The starting design is a 116-residue nanobody directed against the staphylococcal protein VraC. All structures and effects on binding described here are computed, and should be read as plausible estimates rather than measurements.

Target sequence: MQHYLLDSNQRLNVSFSKDSVAAYYQCFNQPYRKEVPPLMCASLWPKFDLFKKYANSELILTKSAINQTQKIEVDTIYVGHLEDIECRQTRNITRYTMALTLTKNDQHVITVTQTFIKAMK

Starting nanobody: EVQLVESGGGQVETGGSLRLSCQASGSTSGILFMAWFRQRPGKEREFVATIASSNGSTTYGSSVKGRFTISRDNAKSTVYLQMNSLKPEDTAVYYCYAFLIFGESWGQGTQVTVSS

Modelled complex:
């Protein structure tokens, strides 16, 4: 059966509010900085249609990779693009790899690539 | 996605106690930590307490340390904030927060009013 790919060309304007960034730093007992921690990009994934096929699944993160070329600033609009990279089945385990890329003015800012499996219900 | 519902807010006299609850529903296995924040009148939102999902480790804001205790009941997917020795400066809207592998969630807030 052909794997269904939802809108992999979807581009969204995204931003990180000062309040959310401050909450993150406070939860890790760190002083506030205007630079957005790269792991906060995980908060954007549910906004994309491509990720919604996992909305009712429990997800288990197995690997993360970050490629950042510019800092992410609070209250700044970026263009986000989530895409499927790989879906690999080994025995009865299916691993999904997806990447979220943020750009500003058509310049790369960060790519977060995450590999996960989903728990069957 | 995870939805958070707070309860337990209300009015209490100085020196009193109150217990807030935050029940999480939805895909709760992805929660990395849960926290309480508050927003006092005319102030920015501030950190109160956090509890990590993996090991239950807790951290407290300096103004509440020793008076407030964060705890959880995993069977009910619920986090609590026990607030003792309340002072008028604890008057605020208290927010529950969850940070997930994919996403984050804020509760709607519950008002706590501590009268003199």
């Amino acid at each position: 059966m052909q794997h269904y790919l939802l809108d992999s060309n979807q581009r969204l304007n995204v931003s990180f509010s000062k309040d959310s960034v401050a909450a993150y730093y406070q939860c890790f007992n760190q002083p506030y900085r205007k630079e957005v921690p790269p792991l906060m990009c995980a908060s954007l994934w549910p906004k994309f249609d491509l990720f919604k096929k996992y909305a009712n699944s429990e997800l288990i993160l197995t690997k993360s990779a970050i490629n950042q070329t510019q800092k992410i600033e609070v209250d700044t609009i970026y263009v986000g693009h989530l895409e499927d990279i790989e879906c690999r089945q080994t025995r009865n385990i299916t691993r999904y790899t997806m990447a979220l890329t943020l750009t500003k003015n058509d310049q790369h800012v960060i790519t977060v690539t995450q590999t996960f499996i989903k728990a069957m219900k | 996605e995870v939805q958070l519902v707070e309860s337990g807010g209300g009015q209490v006299e100085t020196g009193g106690s109150l217990r807030l609850s935050c029940q999480a529903s939805g895909s709760t296995s992805g929660i990395l930590f849960m926290a309480w924040f508050r927003q006092r009148p005319g102030k920015e939102r501030e950190f109160v307490a956090t509890i990590a999902s993996s090991n239950g480790s807790t951290t407290y804001g300096s103004s509440v340390k020793g008076r407030f205790t964060i705890s959880r009941d995993n069977a009910k997917s619920t986090v609590y904030l026990q607030m003792n020795s309340l002072k008028p400066e604890d008057t605020a809207v208290y927010y529950c927060y969850a940070f997930l592998i994919f996403g984050e969630s804020w509760g709607q807030g519950t008002q706590v009013t501590v009268s003199s």

Numbering runs sequentially along each chain and follows no antibody scheme. Every substitution is in the nanobody, and target residues are labelled as such.

The nanobody's Phe33, Phe37, Phe47 and Trp106 lie along a helical stretch of VraC around Ala23, Gln26 and Cys27, while framework Glu44 forms a salt bridge with target Lys18. In CDR3, Phe99 meets target Tyr24 and Met40, Ile101 and Phe102 reach toward the target's strands, and Gly103 and Glu104 make hydrogen bonds. In CDR1, Ser27 and Ser29 hydrogen-bond to target Ser57 and Glu58. Each variant is compared with the reference, the best design up to that point.

## Variant 1: position 102

Binding with Phe102 to Ile is predicted to worsen sharply. This CDR3 ring sits among target Trp45, Phe51, Leu59, Gln114 and Phe116, a largely hydrophobic pocket between helix and strands. With isoleucine the complex has no reliable placement. Hydrophobicity alone seems insufficient, and the pocket probably needs a ring's reach and flat face.

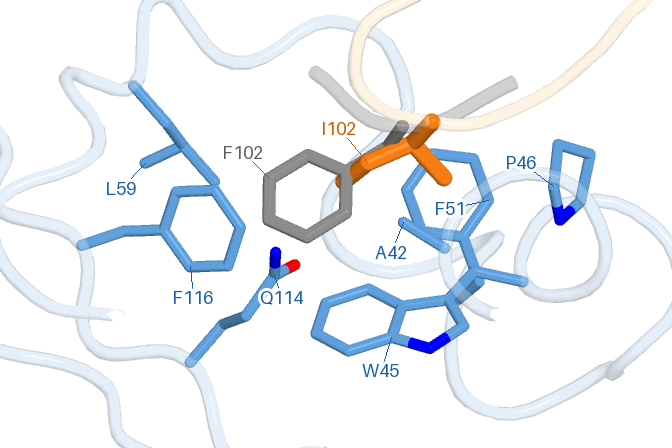
Phe102 to Ile beside target Trp45, Phe51, Leu59 and Phe116, with the old side chain gray, the new one orange and target residues blue, as in all the close-ups. Dashes in these pictures mark polar contacts in a single prediction; some don't hold up in repeat predictions, and the text doesn't count them.

## Variant 2: position 33

Consider Phe33 to Tyr, in CDR1. It is expected to hurt binding. The phenylalanine rests against target Cys27 and Phe28, whereas the variant's position on VraC is uncertain. The added hydroxyl may be awkward to accommodate against this nonpolar patch.

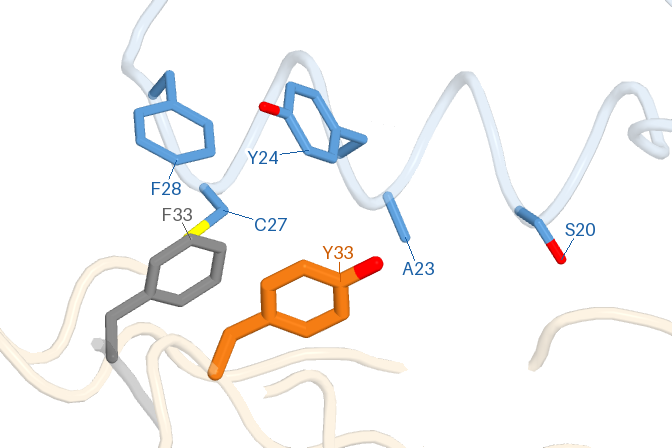
Phe33 to Tyr near target Tyr24, Cys27 and Phe28.

## Variant 3: positions 101 and 102

When Ile101 to Gly and Phe102 to Lys enter the reference, predicted binding declines steeply, and no dependable complex emerges. Glycine removes the side chain that touched target Leu61, and lysine puts a charge where a ring filled the hydrophobic pocket. Variant 1 makes position 102 the likelier cause, although the effects are not separated.

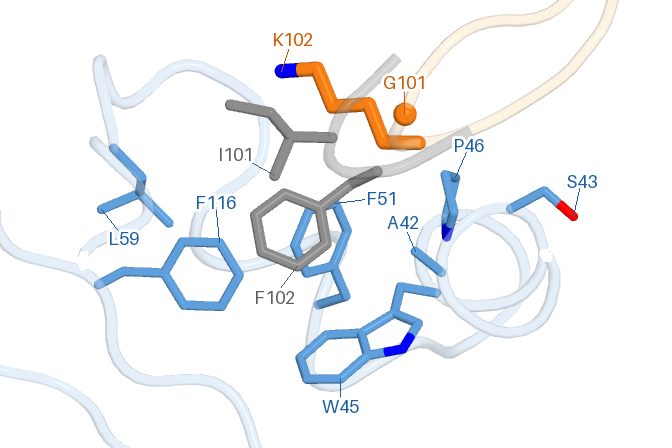
Ile101 to Gly and Phe102 to Lys near target Trp45, Phe51, Leu59 and Phe116.

## Variant 4: positions 33 and 104

Modelled binding with Phe33 to Trp and Glu104 to Asp is much worse, with no settled arrangement of the two proteins. Tryptophan could crowd target Cys27 and Phe28, while the shorter aspartate might not reach target Ser20, the glutamate's hydrogen-bond partner. Either could be responsible.

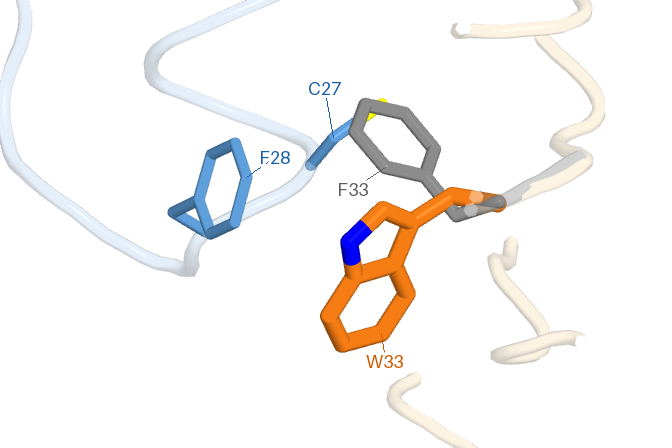
Phe33 to Trp by target Cys27 and Phe28, with the variant laid onto the earlier design's pose.

## Variant 5: position 29

Next is Ser29 to Thr, in CDR1. It leaves predicted binding about the same. Threonine keeps the hydroxyl, preserves the hydrogen bond to target Glu58 and adds some packing against that residue. Elsewhere, the backbone bond between nanobody Gly103 and target Ala42 disappears, perhaps offsetting any gain. Ser29 stays.

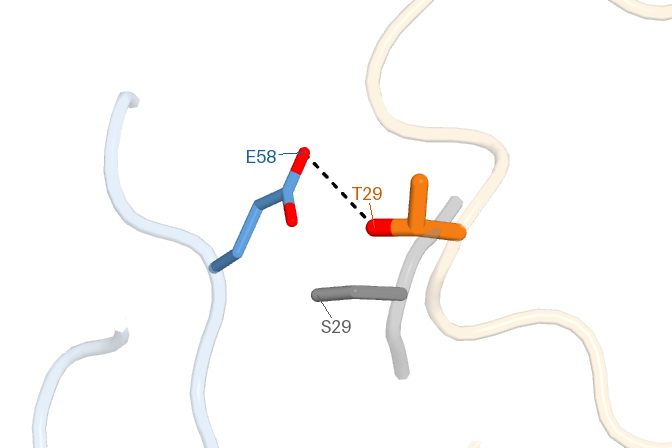
Ser29 to Thr beside target Glu58.

## Variant 6: positions 50 and 102

When Thr50 to Asn and Phe102 to Leu are introduced, computed binding falls markedly, and the nanobody cannot be placed with confidence. Thr50, in CDR2, only grazes target Cys27, so it has little contact to lose. Leucine, like isoleucine, probably fills the aromatic pocket poorly, though a cost from the asparagine cannot be excluded.

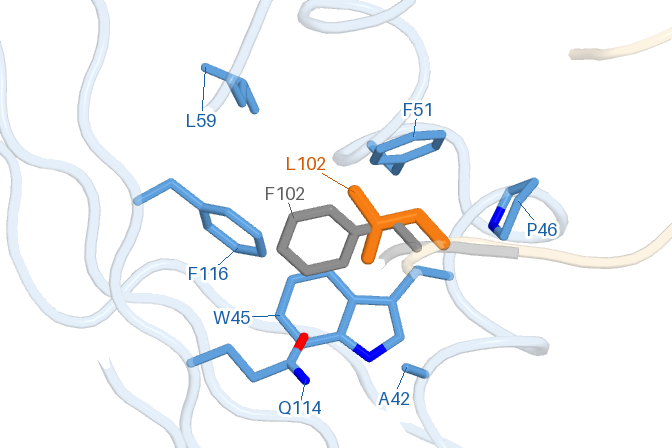
Phe102 to Leu among target Trp45, Phe51, Leu59 and Phe116.

## Variant 7: positions 99 and 103

Binding with Phe99 to Asn and Gly103 to Leu is expected to be far weaker, and the modelled complex is unreliable. Asparagine offers a small polar group to target Tyr24 and Met40 in place of a hydrophobic ring. Leucine adds bulk where the CDR3 backbone comes close enough to bond with that of target Ala42. Both are plausible liabilities.

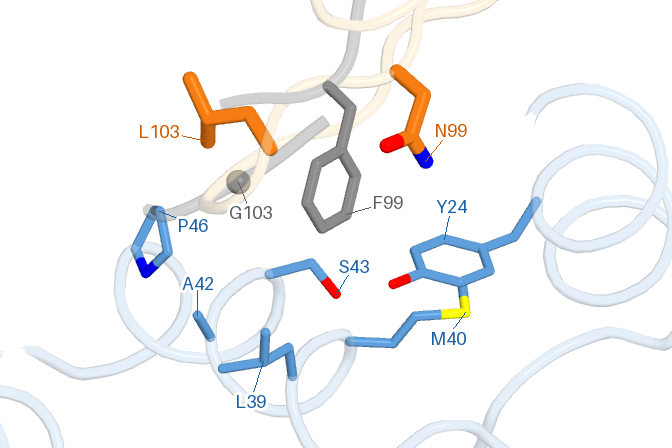
Phe99 to Asn and Gly103 to Leu near target Tyr24, Met40 and Ala42.

## Variant 8: positions 27, 33, 50 and 104

Consider Ser27 to Thr, Phe33 to Ala, Thr50 to Phe and Glu104 to Asp. Together they are predicted to hurt binding badly, leaving no trustworthy pose. Threonine could in principle keep the bond to the backbone of target Ser57. However, alanine strips a ring from target Cys27 and Phe28, the new phenylalanine adds bulk near that cysteine, and aspartate shortens the reach to target Ser20. No single cause can be assigned.

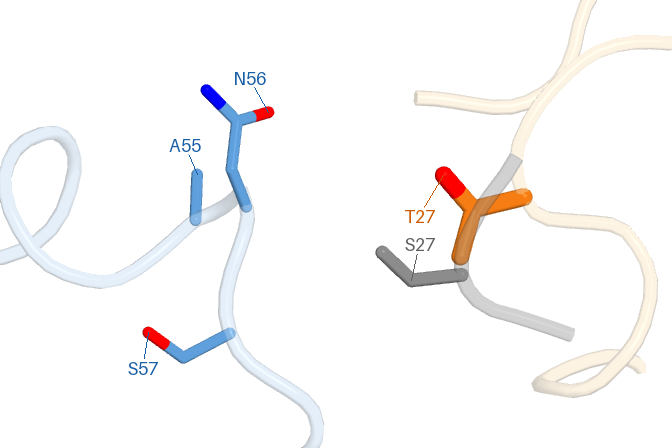
Ser27 to Thr near target Ala55, Asn56 and Ser57.

## Variant 9: positions 50, 97, 99 and 103

When the reference receives Thr50 to Arg, Tyr97 to Leu, Phe99 to Tyr and Gly103 to Phe, predicted binding drops heavily and the docking becomes uncertain. Thr50 and Tyr97 make only marginal contact with target Cys27. The other substitutions bring a hydroxyl toward target Tyr24 and Met40 and a large ring beside target Ala42. Crowding is a reasonable but unproven explanation.

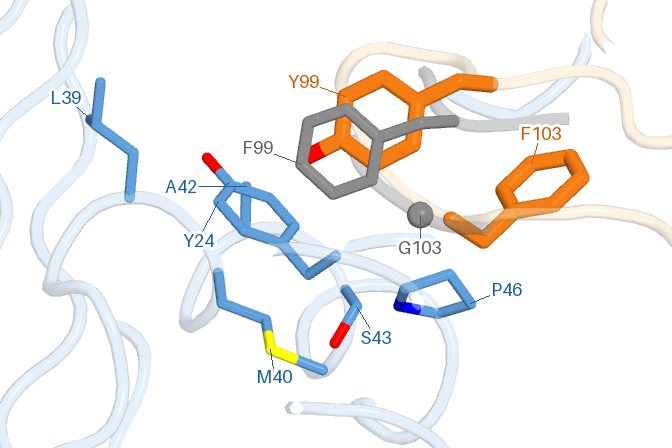
Phe99 to Tyr and Gly103 to Phe near target Tyr24, Met40, Ala42 and Ser43.

## Variant 10: position 28

Predicted binding with Thr28 to Asn improves. This CDR1 threonine has no persistent contact with VraC. Asparagine hydrogen-bonds to the backbone of target Tyr54, and its own backbone pairs with that of target Leu59, on a strand. Its amide seems to have the reach and polarity to fasten the loop here. Nanobody Trp106 also gains a hydrogen bond to target Ser20. This variant becomes the reference.

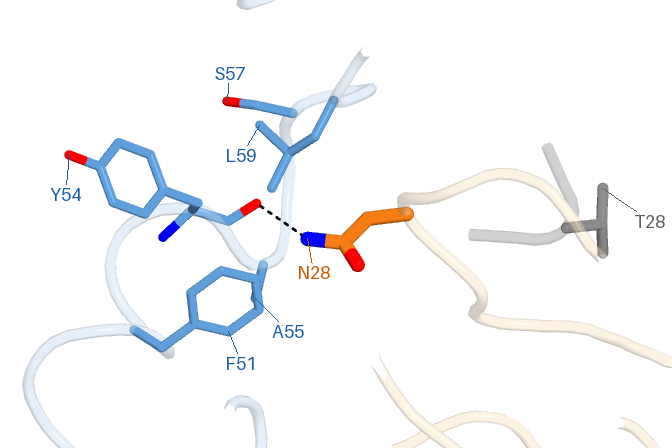
Thr28 to Asn near target Phe51, Tyr54 and Leu59, with the old binder laid onto the new pose.

## Variant 11: positions 28, 97, 101 and 104

Next come Asn28 to Gly, Tyr97 to Phe, Ile101 to Lys and Glu104 to Asn. They are expected to hurt binding severely, and no credible pose remains. Glycine removes the newly gained amide, phenylalanine drops a hydroxyl near target Ala23, lysine brings charge toward target Leu61, and asparagine shortens and neutralizes the side chain meeting target Ser20 and Ser43. Their separate costs are unknown.

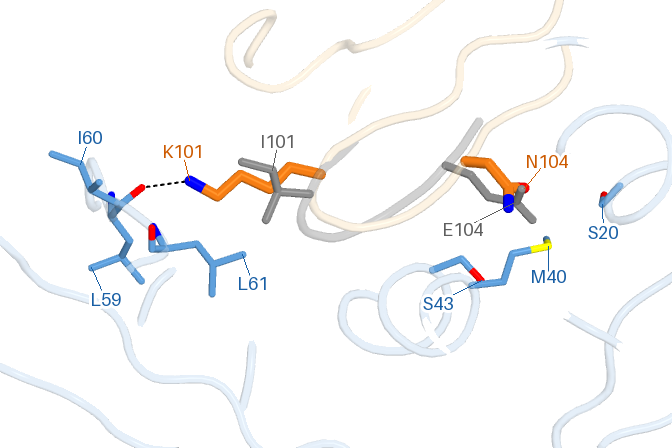
Ile101 to Lys and Glu104 to Asn near target Ser20, Ser43 and Leu61.

## Variant 12: position 28

When Asn28 to Val is introduced, modelled binding declines. Valine makes no lasting contact, so the bonds to target Tyr54 and Leu59 vanish, as does the one from nanobody Trp106 to target Ser20. New contacts from nanobody Ser29, Thr59 and Tyr97 do not compensate. Valine is shaped like the original threonine, which supports the inference that this site needs the amide. Asn28 stays.

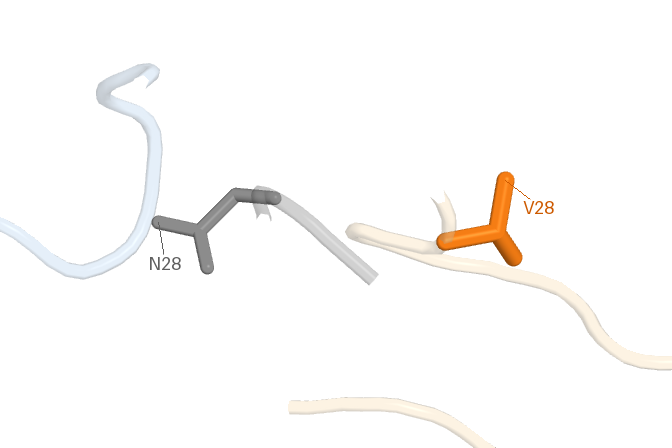
Asn28 to Val, with the old binder laid onto the new pose and no target residue close enough to be drawn.

## Variant 13: positions 50 and 52

Binding with Thr50 to Gly and Ala52 to Gln, both in CDR2, is predicted to improve. Ala52 has no regular partner, but the longer glutamine hydrogen-bonds to the backbone of target Cys27 and lies against target Phe28. Glycine gives up most of the threonine's contact with that cysteine and may make room for the approach. Nanobody Tyr97 also gains contact with target Ser20. Neither substitution is tested alone, and both pass into the new reference.

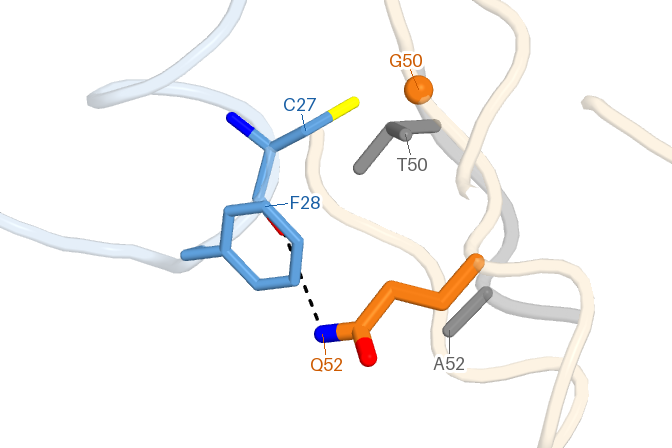
Thr50 to Gly and Ala52 to Gln beside target Cys27 and Phe28.

## Variant 14: positions 54 and 101

Consider Ser54 to Phe and Ile101 to Asp. They make no appreciable difference to computed binding. Position 54, in CDR2, stays clear of VraC with either residue. Aspartate still touches target Leu61, which nanobody Phe102 now contacts too. Tolerance of a charge suggests that position 101 is partly exposed to solvent. Neither substitution is kept.

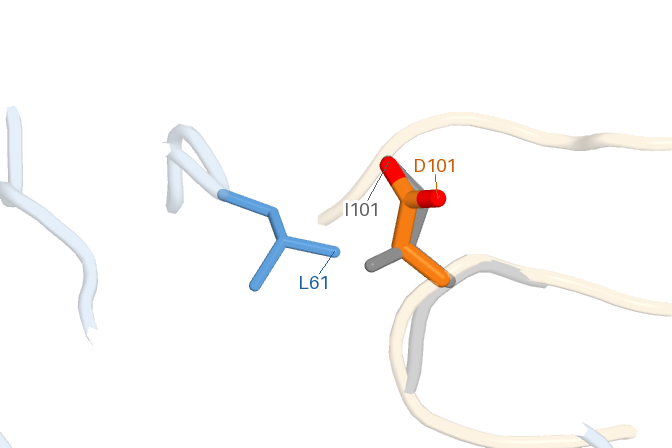
Ile101 to Asp beside target Leu61.

## Variant 15: positions 33, 59, 97 and 99

When Phe33 to Tyr, Thr59 to Arg, Tyr97 to Phe and Phe99 to Ile are combined, predicted binding declines. Tyr33 bonds to the backbone of target Cys27 but loses the phenylalanine's contacts with target Ala23, Tyr24 and Phe28. Arg59, in CDR2, bonds to the backbone of target Gln26. Phe97 exchanges target Ser20 for Cys27, and Ile99 keeps target Tyr24 while trading Met40 and Ser43 for Cys27 and Phe28.

Meanwhile, nanobody Gln52 loses its bond to target Cys27, and Asn28 its backbone pairing with target Leu59. The new hydrogen bonds appear to come at the expense of existing ones, and the reference is unchanged.

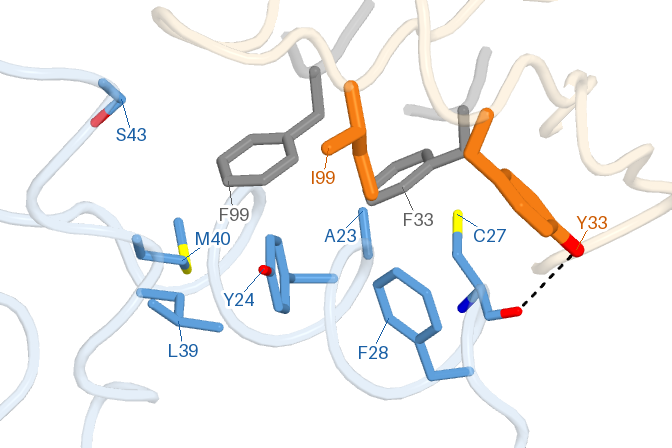
Phe33 to Tyr and Phe99 to Ile near target Tyr24, Cys27, Phe28 and Met40.

## Variant 16: position 103

Expected binding with Gly103 to Pro is far worse, and the complex is poorly defined. Glycine bonds backbone to backbone with target Ala42. Proline adds a ring, lacks an amide hydrogen and restricts the chain, any of which could disturb this close approach.

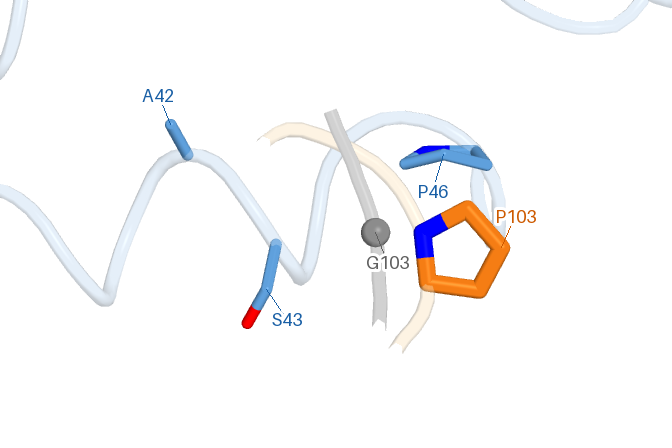
Gly103 to Pro near target Ala42, Ser43 and Pro46.

## Variant 17: position 102

Next is Phe102 to Arg. It is predicted to hurt binding greatly, with no convincing placement on VraC. Arginine is long and has a flat end, but burying its charge among target Trp45, Phe51, Leu59 and Phe116 is probably costly. Taken with the aliphatic replacements, this points to a pocket that prefers an uncharged aromatic ring.

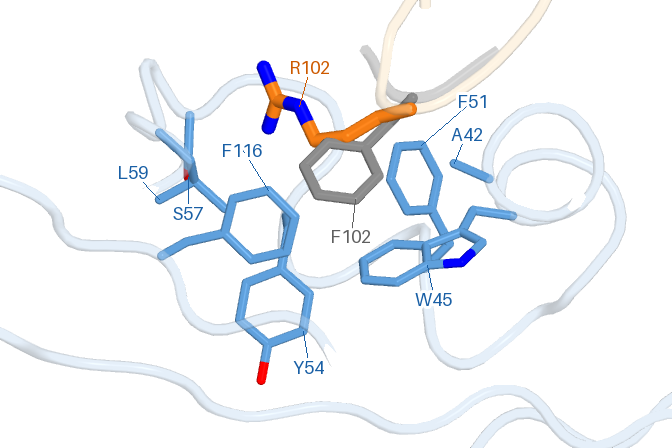
Phe102 to Arg among target Trp45, Phe51, Leu59 and Phe116.

## Variant 18: position 103

When Gly103 to Thr is introduced, computed binding declines sharply, again without a reliable pose. Threonine retains the backbone groups needed to bond with target Ala42, and variant 5 lost that bond at no net cost. The likelier problem for every replacement here is that the site lacks room for a side chain, or needs a backbone shape that suits glycine.

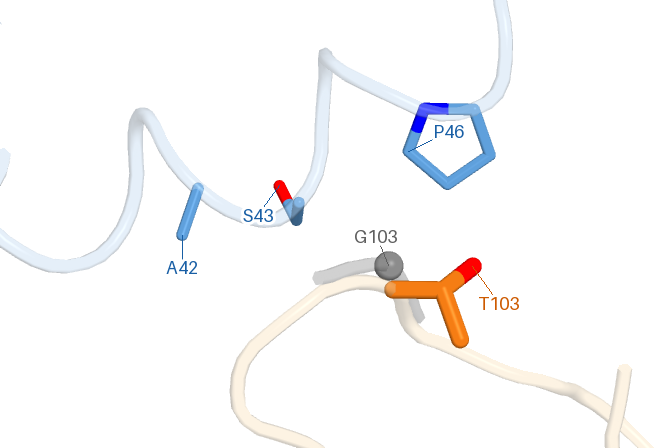
Gly103 to Thr near target Ala42, Ser43 and Pro46.

## Variant 19: positions 34, 57, 99 and 101

Binding with Met34 to Thr, Ser57 to Ala, Phe99 to Leu and Ile101 to Thr is predicted to improve. Position 34, in CDR1, loses a faint contact with target Cys27, and position 57, in CDR2, remains off the interface. Leu99 keeps a hydrophobic contact with target Tyr24 and exchanges Met40 and Ser43 for Cys27. Thr101 still meets target Leu61.

Nearby, nanobody Phe33 shifts from target Ala23, Tyr24 and Phe28 toward Gln26, while nanobody Asn28 and Trp106 gain contact with target Phe51 and Ala23, respectively. These rearrangements do not clearly explain the gain or single out a substitution. All four are kept.

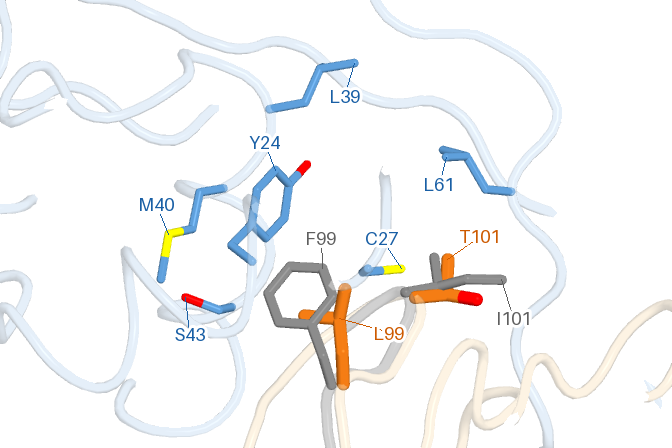
Phe99 to Leu and Ile101 to Thr near target Tyr24, Cys27 and Leu61.

## The resulting design

Variant 19 is the best design overall, with a confidently modelled interface and far better predicted binding than the start. It carries Thr28 to Asn, Met34 to Thr, Thr50 to Gly, Ala52 to Gln, Ser57 to Ala, Phe99 to Leu and Ile101 to Thr.

Final nanobody: EVQLVESGGGQVETGGSLRLSCQASGSNSGILFTAWFRQRPGKEREFVAGIQSSNGATTYGSSVKGRFTISRDNAKSTVYLQMNSLKPEDTAVYYCYALLTFGESWGQGTQVTVSS

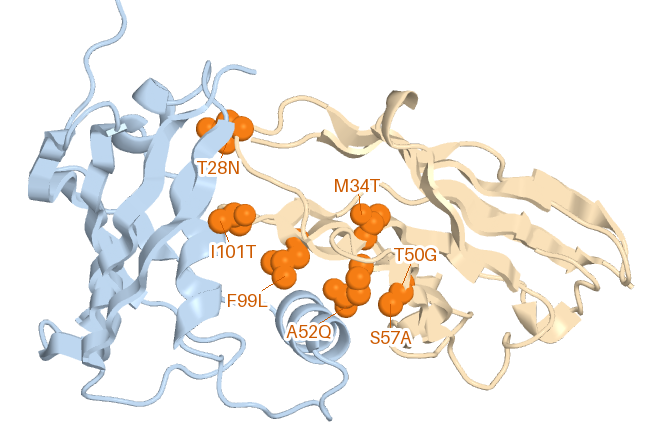
The whole final complex, with VraC pale blue, the nanobody pale orange and side chains that differ from the start as orange spheres.

## What VraC wants from a binder

The predictions most clearly favor phenylalanine at nanobody position 102, in the pocket lined by target Trp45, Phe51, Leu59 and Phe116, followed by glycine at 103 against target Ala42. They also favor amides that reach the target's backbone: Asn28 at target Tyr54 and, with Gly50 alongside, Gln52 at target Cys27.

Along the target helix, the favored design keeps Phe33 and a hydrophobic residue at 99, with framework Phe37, Phe47 and Trp106 in support. Its Glu44 and Arg45 pair with target Lys18 and Asp19, and its Glu104 bonds to target Ser20, although none of these charged residues is tested alone. Nanobody positions 29, 54 and 101 appear more forgiving.

The predictions argue against aliphatic or positively charged residues at 102, added bulk at 103, tyrosine at 33 and short, branched side chains at 28. New hydrogen bonds appear most useful when they leave the existing ones in place.